Redesigning a nanobody against an insect MD-2-related lipid-recognition protein, one round at a time

The target is the MD-2-related lipid-recognition domain-containing protein from Delphacidae, the planthopper family: MNVLQLDSIFKVPVATLFLAALLQLHVTYVNGITNVKSCPKEKTVAEGSVNVSTCEKLPCKLKHGTEVTIEMRFTPEENVTSVSNNIFAYVASIPLPWIGQDGLRVCDKIYNEDGATLANCPLTAGKEYLYKNSFDILRIYPTIPVKVHWALLDQKRKALTCFEMDARITA

The starting design is a nanobody, numbered here sequentially along its chain: DVQLQESGGGLVQAGGSLRLSCAASGSILSFWTIGWWRQAPGKEREFVARILSGSDIKLADSVKGRFTISIDSAENTLALQMNRLKPEDTAVYYCFAYRRDTYWGQGTQVTVSS

This is the structural model for those sequences.
């Protein structure tokens, strides 16, 4: 049970603390997971394969004036010659491109399995890669809830990976 | 600063077994990825196995069925159990971890004699 807070004056039963300790051990020792969903009609995102900074809980808070980092592990099914991102936000179910980020070629953001050596393009089918990028939350963004859509597309505009997550832009 | 220290390497006859361990400063479970790579003389470092997010395991095809990767919670270490060793498994084995940055251990020598 990870909802017990510093305001808890009342004692929790020993059995409840034991179960919470077992669940807490599993949850608190797993790092780097953002619990995102696969995009509709796209490839299923592997569990634990996406990490968005400051997004340990959803909805993810995207604070004005801060930099957010994203890391995604993915394995292409076919050889890849170029990779571009496809990033937009749903606002009241209307998709809006993420200005300044959507449509960029991102081969220079792709690393080999070790997370340190640049793979760049081309990418080899069946090999796992790590995408690393960062972006600023601009102060001109409205402070509203959004659903973020983030895909990496190959040269044929086929999704290499695609996730969605609930977020809120905040001041 | 992250430090990784391997142990358990040595000389073993073909068909034998070894168990490698990797200790980290701080909690081993705090890393997004932790695993093993190896480098044979004159070759590039190659992937062996890793655990992603504490539970998702990937093994190189060359070691599937023979090697097992695990976290030993009691010892706070990453382990690599290597069974049915072959001379081509001879290499320096490196522990690696990833959490925003990549960290490597110093390596431990495994030598498999025929």
């Amino acid at each position: 049970m990870n909802v017990l807070q510093l305001d808890s004056i009342f004692k929790v039963p020993v059995a409840t603390l034991f179960l919470a300790a077992l669940l807490q051990l599993h949850v608190t020792y797993v790092n780097g997971i953002t619990n995102v969903k696969s995009c509709p009609k796209e490839k299923t995102v592997a569990e634990g394969s996406v990490n968005v900074s400051t997004c340990e809980k959803l909805p993810c808070k995207l604070k004005h004036g801060t930099e957010v980092t994203i890391e995604m592990r993915f394995t292409p099914e076919e050889n890849v010659t170029s990779v571009s991102n496809n990033i937009f936000a749903y606002v009241a179910s209307i998709p809006l491109p993420w200005i300044g980020q959507d449509g960029l070629r991102v081969c220079d953001k792709i690393y080999n399995e070790d997370g340190a050596t640049l793979a760049n393009c081309p990418l080899t089918a069946g090999k796992e890669y790590l995408y690393k990028n960062s972006f600023d939350i601009l102060r001109i963004y409205p402070t509203i809830p959004v659903k973020v859509h983030w895909a990496l597309l190959d040269q044929k505009r086929k999704a290499l990976t695609c996730f969605e997550m609930d977020a809120r832009i905040t001041a | 600063d992250v430090q990784l220290q391997e142990s358990g390497g040595g000389l073993v006859q073909a068909g034998g077994s070894l168990r490698l361990s990797c200790a980290a400063s701080g909690s081993i479970l705090s890393f997004w990825t932790i695993g093993w790579w190896r480098q044979a003389p004159g070759k590039e470092r190659e992937f062996v196995a890793r655990i992603l997010s504490g539970s998702d395991i990937k093994l190189a095809d060359s070691v599937k069925g023979r090697f097992t990767i695990s976290i030993d919670s009691a010892e706070n270490t990453l382990a690599l159990q290597m069974n049915r060793l072959k001379p081509e498994d001879t290499a320096v084995y490196y522990c690696f971890a990833y959490r925003r940055d990549t960290y490597w251990g110093q390596g431990t020598q495994v030598t498999v004699s025929s």

All the structures and binding outcomes described here were computed, and none has been measured in a laboratory.

The opening round makes two changes in CDR3 of the binder, Y98K/T102G. The pair underperforms the starting design in silico by a wide margin, so the start remains the working design. There, Y98 hydrogen-bonds to target E71 and packs against E71, G115 and L130, while T102's side chain hydrogen-bonds to the backbone of D114. With both changed, the model no longer settles on a binding pose. Glycine has no side chain to replace threonine's hydrogen bond, and lysine lacks tyrosine's ring; either loss could contribute.

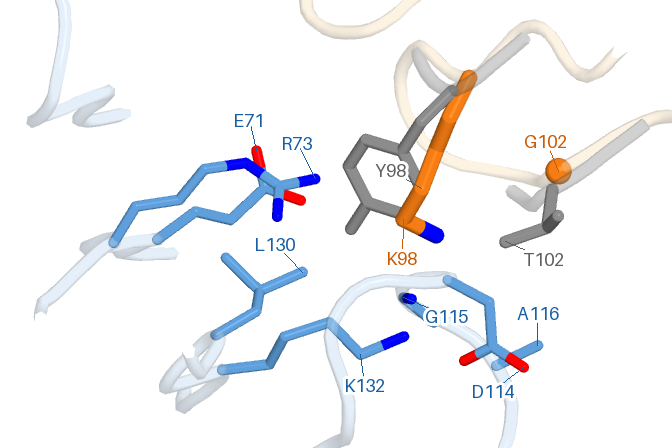
Y98K/T102G, with the old side chains in gray, the new ones in orange and target residues including E71, D114 and L130 in blue. These views use one predicted model apiece and draw its polar contacts as dashes; a bond that most other predictions lack is treated as absent in the text.

The next round returns to CDR3 with Y98L/R100S. It also underperforms by a wide margin, and the working design stays unchanged. R100 only brushes target E71 and K132, whereas Y98 makes the contacts described above. Again no reliable pose emerges. Leucine is greasy enough to pack but cannot hydrogen-bond to E71, which may be the more costly loss, though the round does not separate the two changes.

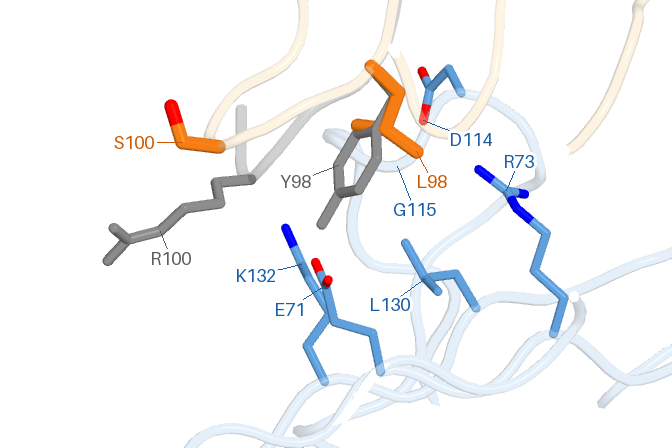
Y98L/R100S, shown near target residues E71, G115, L130 and K132.

Three changes come together in the following round: L29T in CDR1, and S55R/D56S in CDR2. This combination outperforms the start in silico and becomes the working design. T29, like L29 before it, lies only at the edge of the contact, near target N31. S55 had no steady partner, but R55 forms a salt bridge with target E47, and S56 now grazes the same residue. Placing a positive charge beside a glutamate is a plausible source of the gain, although the other two changes could also help.

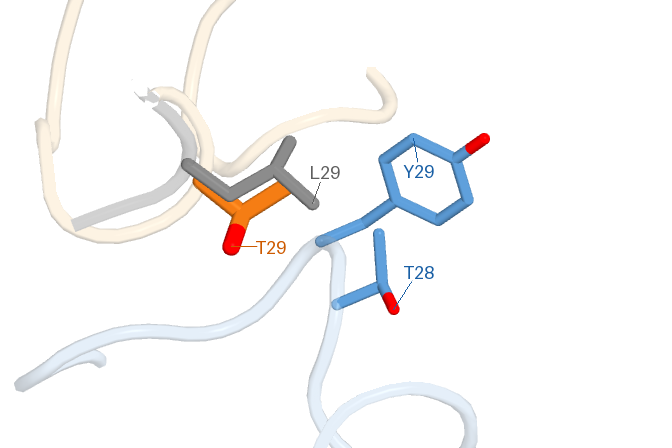
L29T, shown beside target residues T28 and Y29.

Now W32S in CDR1 is paired with G54W in CDR2. The result underperforms by a wide margin, and the working design is kept. W32 is the binder's broadest contact: it packs across target residues from I33 and S49 to R73 and L130, and its side chain hydrogen-bonds to the backbone of G48. G54 merely grazes Y29. The variant has no dependable pose. Serine is far too small to cover the surface tryptophan covered, but the new W54 may also play a part.

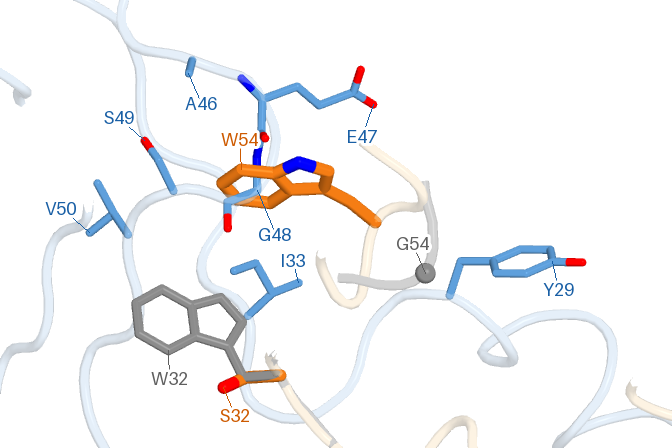
W32S/G54W, shown near target residues Y29, I33, G48 and V50.

Two positively charged CDR2 residues are replaced next, in R55T/K58Q. This version falls far below the working design in silico and is dropped. R55 pairs with target E47 and K58 with E113, both through salt bridges. Threonine and glutamine are neutral, so neither can keep its charge pairing, and the predicted pose becomes unreliable. Which loss matters more cannot be told from this pair.

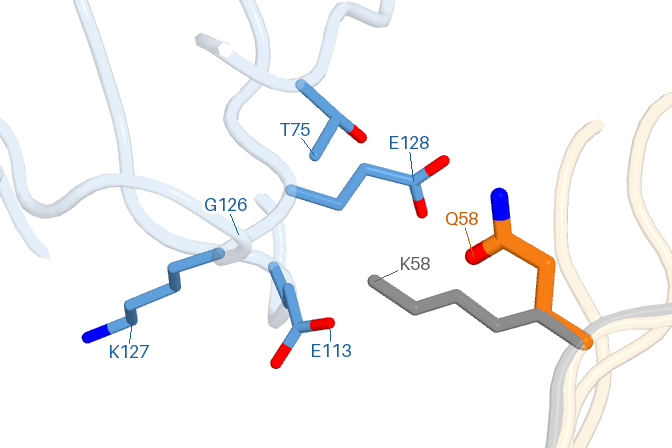
K58Q, shown near target residues T75, E113 and E128.

W32 changes again in the next round, this time to leucine, alongside R99Q in CDR3. W32L/R99Q underperforms by a wide margin, so the working design stands. R99 has no steady target contact, while W32 has the broad contact already described. Leucine remains greasy but is smaller than tryptophan and cannot hydrogen-bond to G48's backbone. That could explain the loss of a confident pose, with the caveat that R99Q came along too.

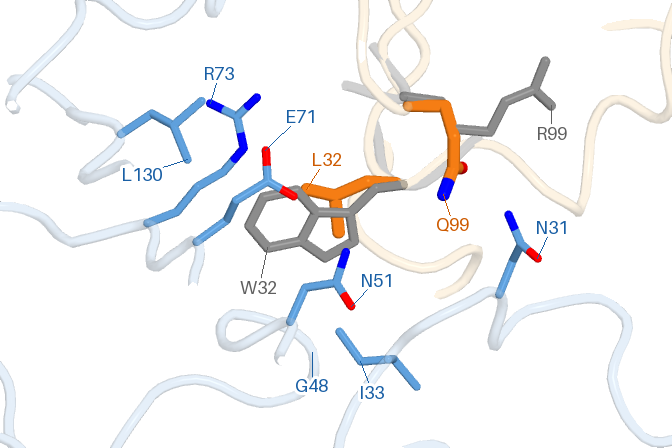
W32L/R99Q, shown near target residues I33, G48, N51, E71 and L130.

CDR3 then receives F96L/R99N. The pair outperforms the working design in silico and replaces it. F96 had only brushed target E113; L96 packs against D114. R99 had no steady contact, and N99 grazes N51. Nearby, T102 now also packs on A116 and the framework residue W104 on D114. The smaller leucine may let this side of the binder sit closer, but the two changes were not tested apart.

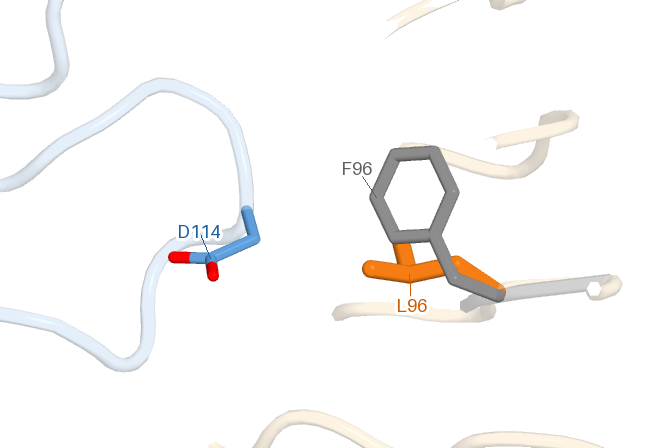
F96L, shown beside target residue D114.

S53Y in CDR2 and L96H in CDR3 are tried together. They underperform the working design by a wide margin and are not carried forward. On paper the contacts look richer: Y53 packs on target V30, N31 and I33 where S53 touched only I33, and H96 keeps L96's packing on D114 while adding a hydrogen bond to its backbone. The listed contacts therefore do not explain the drop.

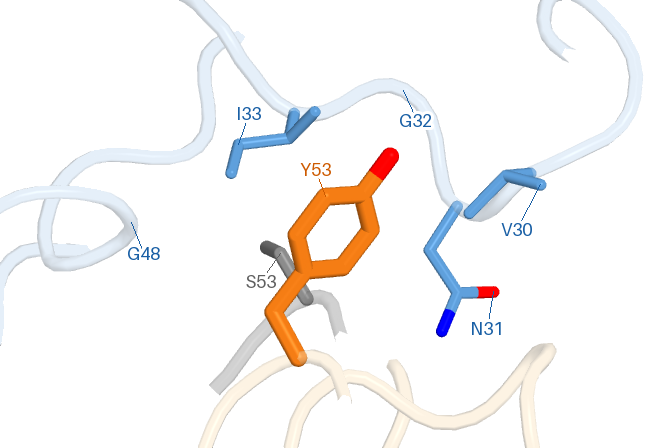
S53Y, shown among target residues V30, N31, I33 and G48.

The next pair is K58R in CDR2 and N99F in CDR3. It outperforms the working design in silico and takes its place. In the previous model K58 hydrogen-bonds to target T75 and packs on E128; R58 still packs on E128 and forms a salt bridge with E113. F99 grazes G32 and N51. The whole pose shifts, and the binder's R50 also gains a salt bridge with E113. Stronger charge pairing with this acidic patch is a reasonable explanation, though F99 may contribute.

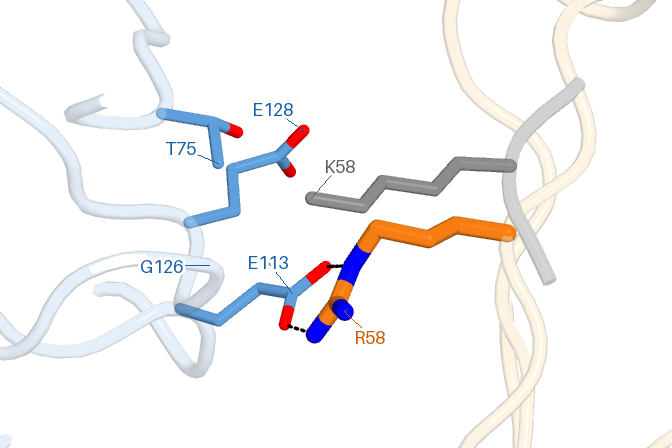
K58R, shown near target residues T75, E113 and E128.

Y98L returns, now joined by the neighboring change F99Y. The pair falls far short of the working design, which is retained. Y98 had a hydrogen bond to E71 and packing that now extended to K132; L98 only grazes the surface. Y99 has no steady contact. Elsewhere, R50 loses its salt bridge with E113 and ends up near the like-charged R73. Leucine's inability to replace tyrosine's polar contact is a likely factor, but F99Y changed as well.

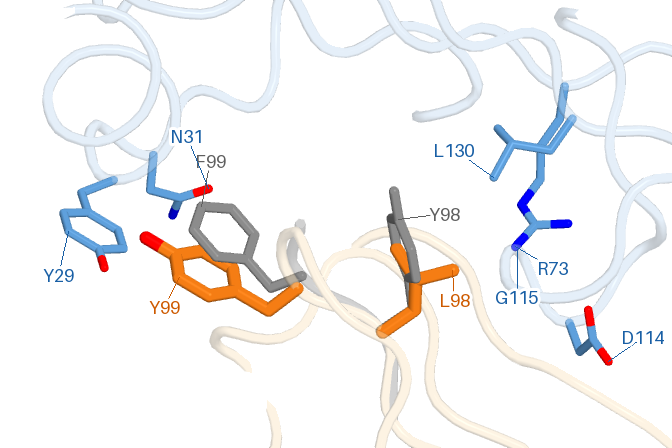
Y98L/F99Y, shown near target residues R73, D114, G115 and L130.

Three conservative-looking changes follow: T29I in CDR1 and L52I/R58K in CDR2. Together they underperform by a wide margin, leaving the working design as it was. I29 still only grazes N31. I52 keeps its packing on G48 and R73 but loses S49, and K58 keeps the salt bridge with E113 but no longer packs on E128. R50's link to E113 and S53's hydrogen bond to G48's backbone vanish too. Several small losses may add up here, and no single change can be blamed.

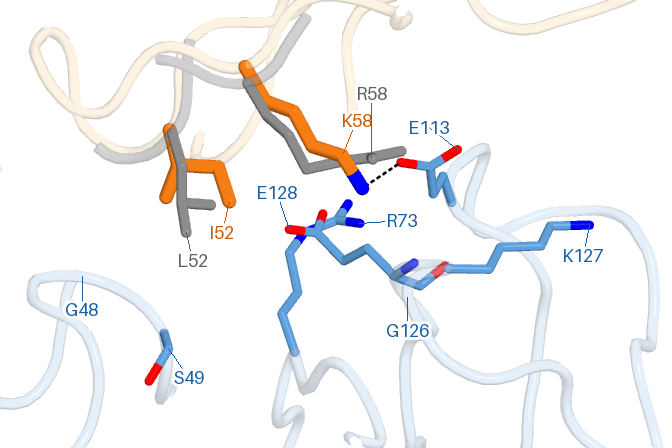
L52I/R58K, shown near target residues G48, S49, R73, E113 and E128.

Another triple change combines S53A/R55N in CDR2 with Y98K in CDR3. It underperforms by a wide margin, and the working design carries on. A53 cannot make serine's side-chain hydrogen bond to G48's backbone, and N55 loses the salt bridge with E47. K98 does form a salt bridge with E71, but it also sits near the like-charged K132. Lost polar contacts and added repulsion may both matter; their shares are unknown.

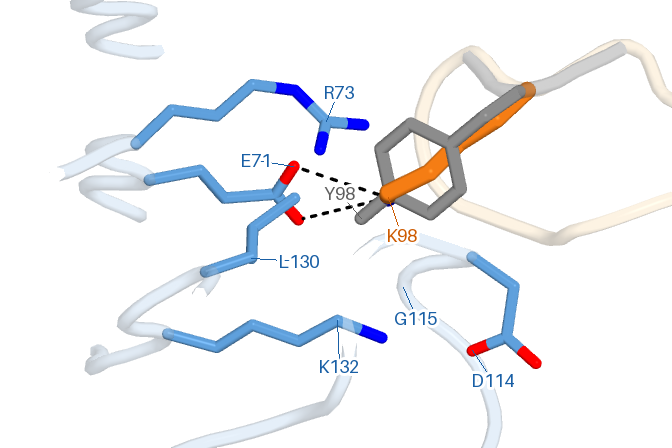
Y98K, shown near target residues E71, L130 and K132.

L52Y/S53K puts two larger side chains side by side in CDR2. This version is also far worse than the working design in silico, and is set aside. Y52 hydrogen-bonds to target R73 and E128 but no longer packs on G48 and S49. K53 packs on V30 and I33, while S53's hydrogen bond to G48's backbone disappears. The extra bulk may disturb a close fit, since W32 and T33 also lose some of their packing.

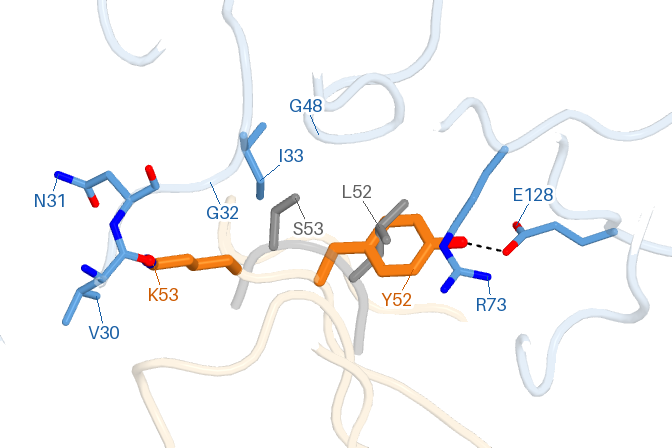
L52Y/S53K, shown near target residues V30, I33, G48, R73 and E128.

The next CDR3 pair is Y98W/T102I. It underperforms by a wide margin, and the working design does not change. Tryptophan keeps an aromatic ring at 98 but is bulkier and lacks tyrosine's hydroxyl. Isoleucine cannot make the side-chain hydrogen bond that T102 gives to D114's backbone. No confident pose remains, and either change could be responsible.

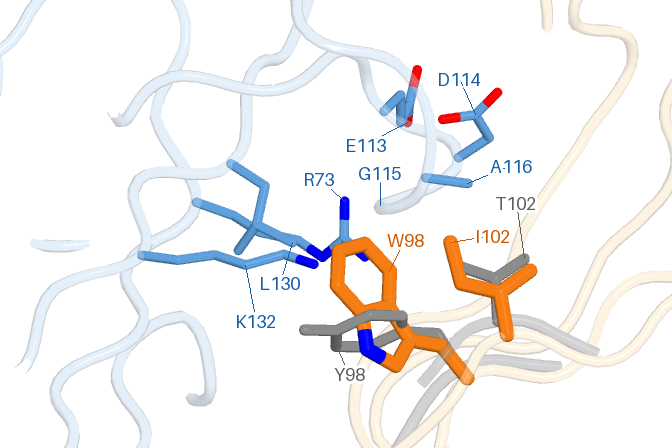
Y98W/T102I, shown near target residues D114, A116, L130 and K132.

W32L is tested again, now with R55S in CDR2. The pair underperforms by a wide margin and is not kept. It removes the broad tryptophan contact and the arginine's salt bridge with E47 in one step, and the modelled pose is no longer reliable. A smaller side chain and a lost charge are both plausible causes.

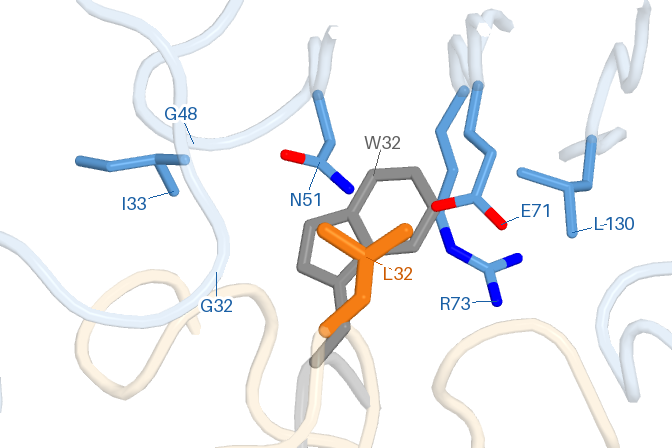
W32L, shown near target residues G48, N51, E71, R73 and L130.

L96K/R100H alters two more CDR3 positions. It, too, underperforms by a wide margin, so the working design holds. L96 packs on D114, and R100 only skims E71 and K132. A lysine near D114 might be expected to find a charge partner, yet the model finds no confident pose, and the earlier contacts do not show why.

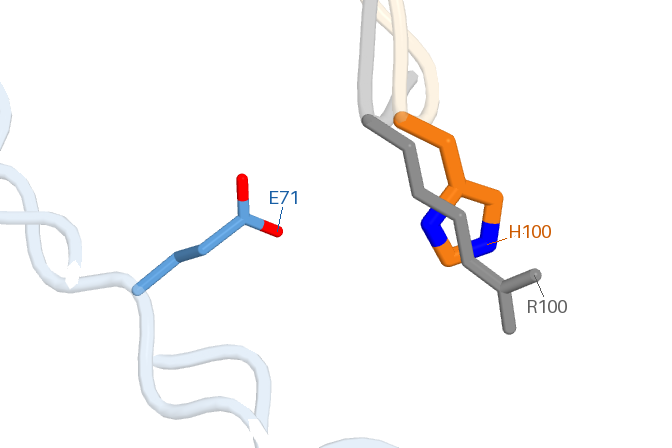
R100H, shown beside target residue E71.

The best design overall is therefore the one from the K58R/N99F round, which carries L29T/S55R/D56S/F96L/K58R/N99F and far outperforms the start in silico: DVQLQESGGGLVQAGGSLRLSCAASGSITSFWTIGWWRQAPGKEREFVARILSGRSIRLADSVKGRFTISIDSAENTLALQMNRLKPEDTAVYYCLAYFRDTYWGQGTQVTVSS

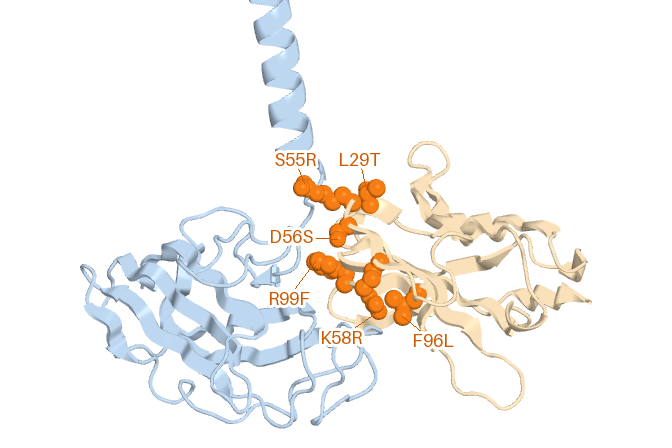
The whole final complex, with the target in pale blue, the binder in pale orange and the side chains that differ from the start as orange spheres.

What does this target want from a binder? The predictions favor a large aromatic anchor at W32, which covers target residues from S49 to L130 and hydrogen-bonds to G48's backbone; serine and leucine both fared badly there. They favor tyrosine at 98, where ring and hydroxyl work together against E71, G115 and L130. Lysine, leucine and tryptophan each keep only part of that character, and every round containing one fell far behind.

Around these anchors, the target's acidic residues reward positive charge. Arginine at 55 faces E47, and arginine at 58 faces E113 and E128, with R50 joining in. Neutral replacements at 55 and 58 appeared only in losing rounds, and so did the return to lysine at 58.

Small, well-matched residues fill the gaps: S53 and T102 hydrogen-bond to the target's backbone, while L52 and L96 pack. It seems wise to avoid bulk or lost polarity at 53, loss of the hydroxyl at 102, and casual swaps at 52 or 96, even those that appear to add contacts. Position 99 touches little and changed in winning and losing rounds alike, so it offers no clear rule. Because every round combined changes, these lessons are strongest where a position failed repeatedly with different partners, as 32 and 98 did, and more tentative elsewhere.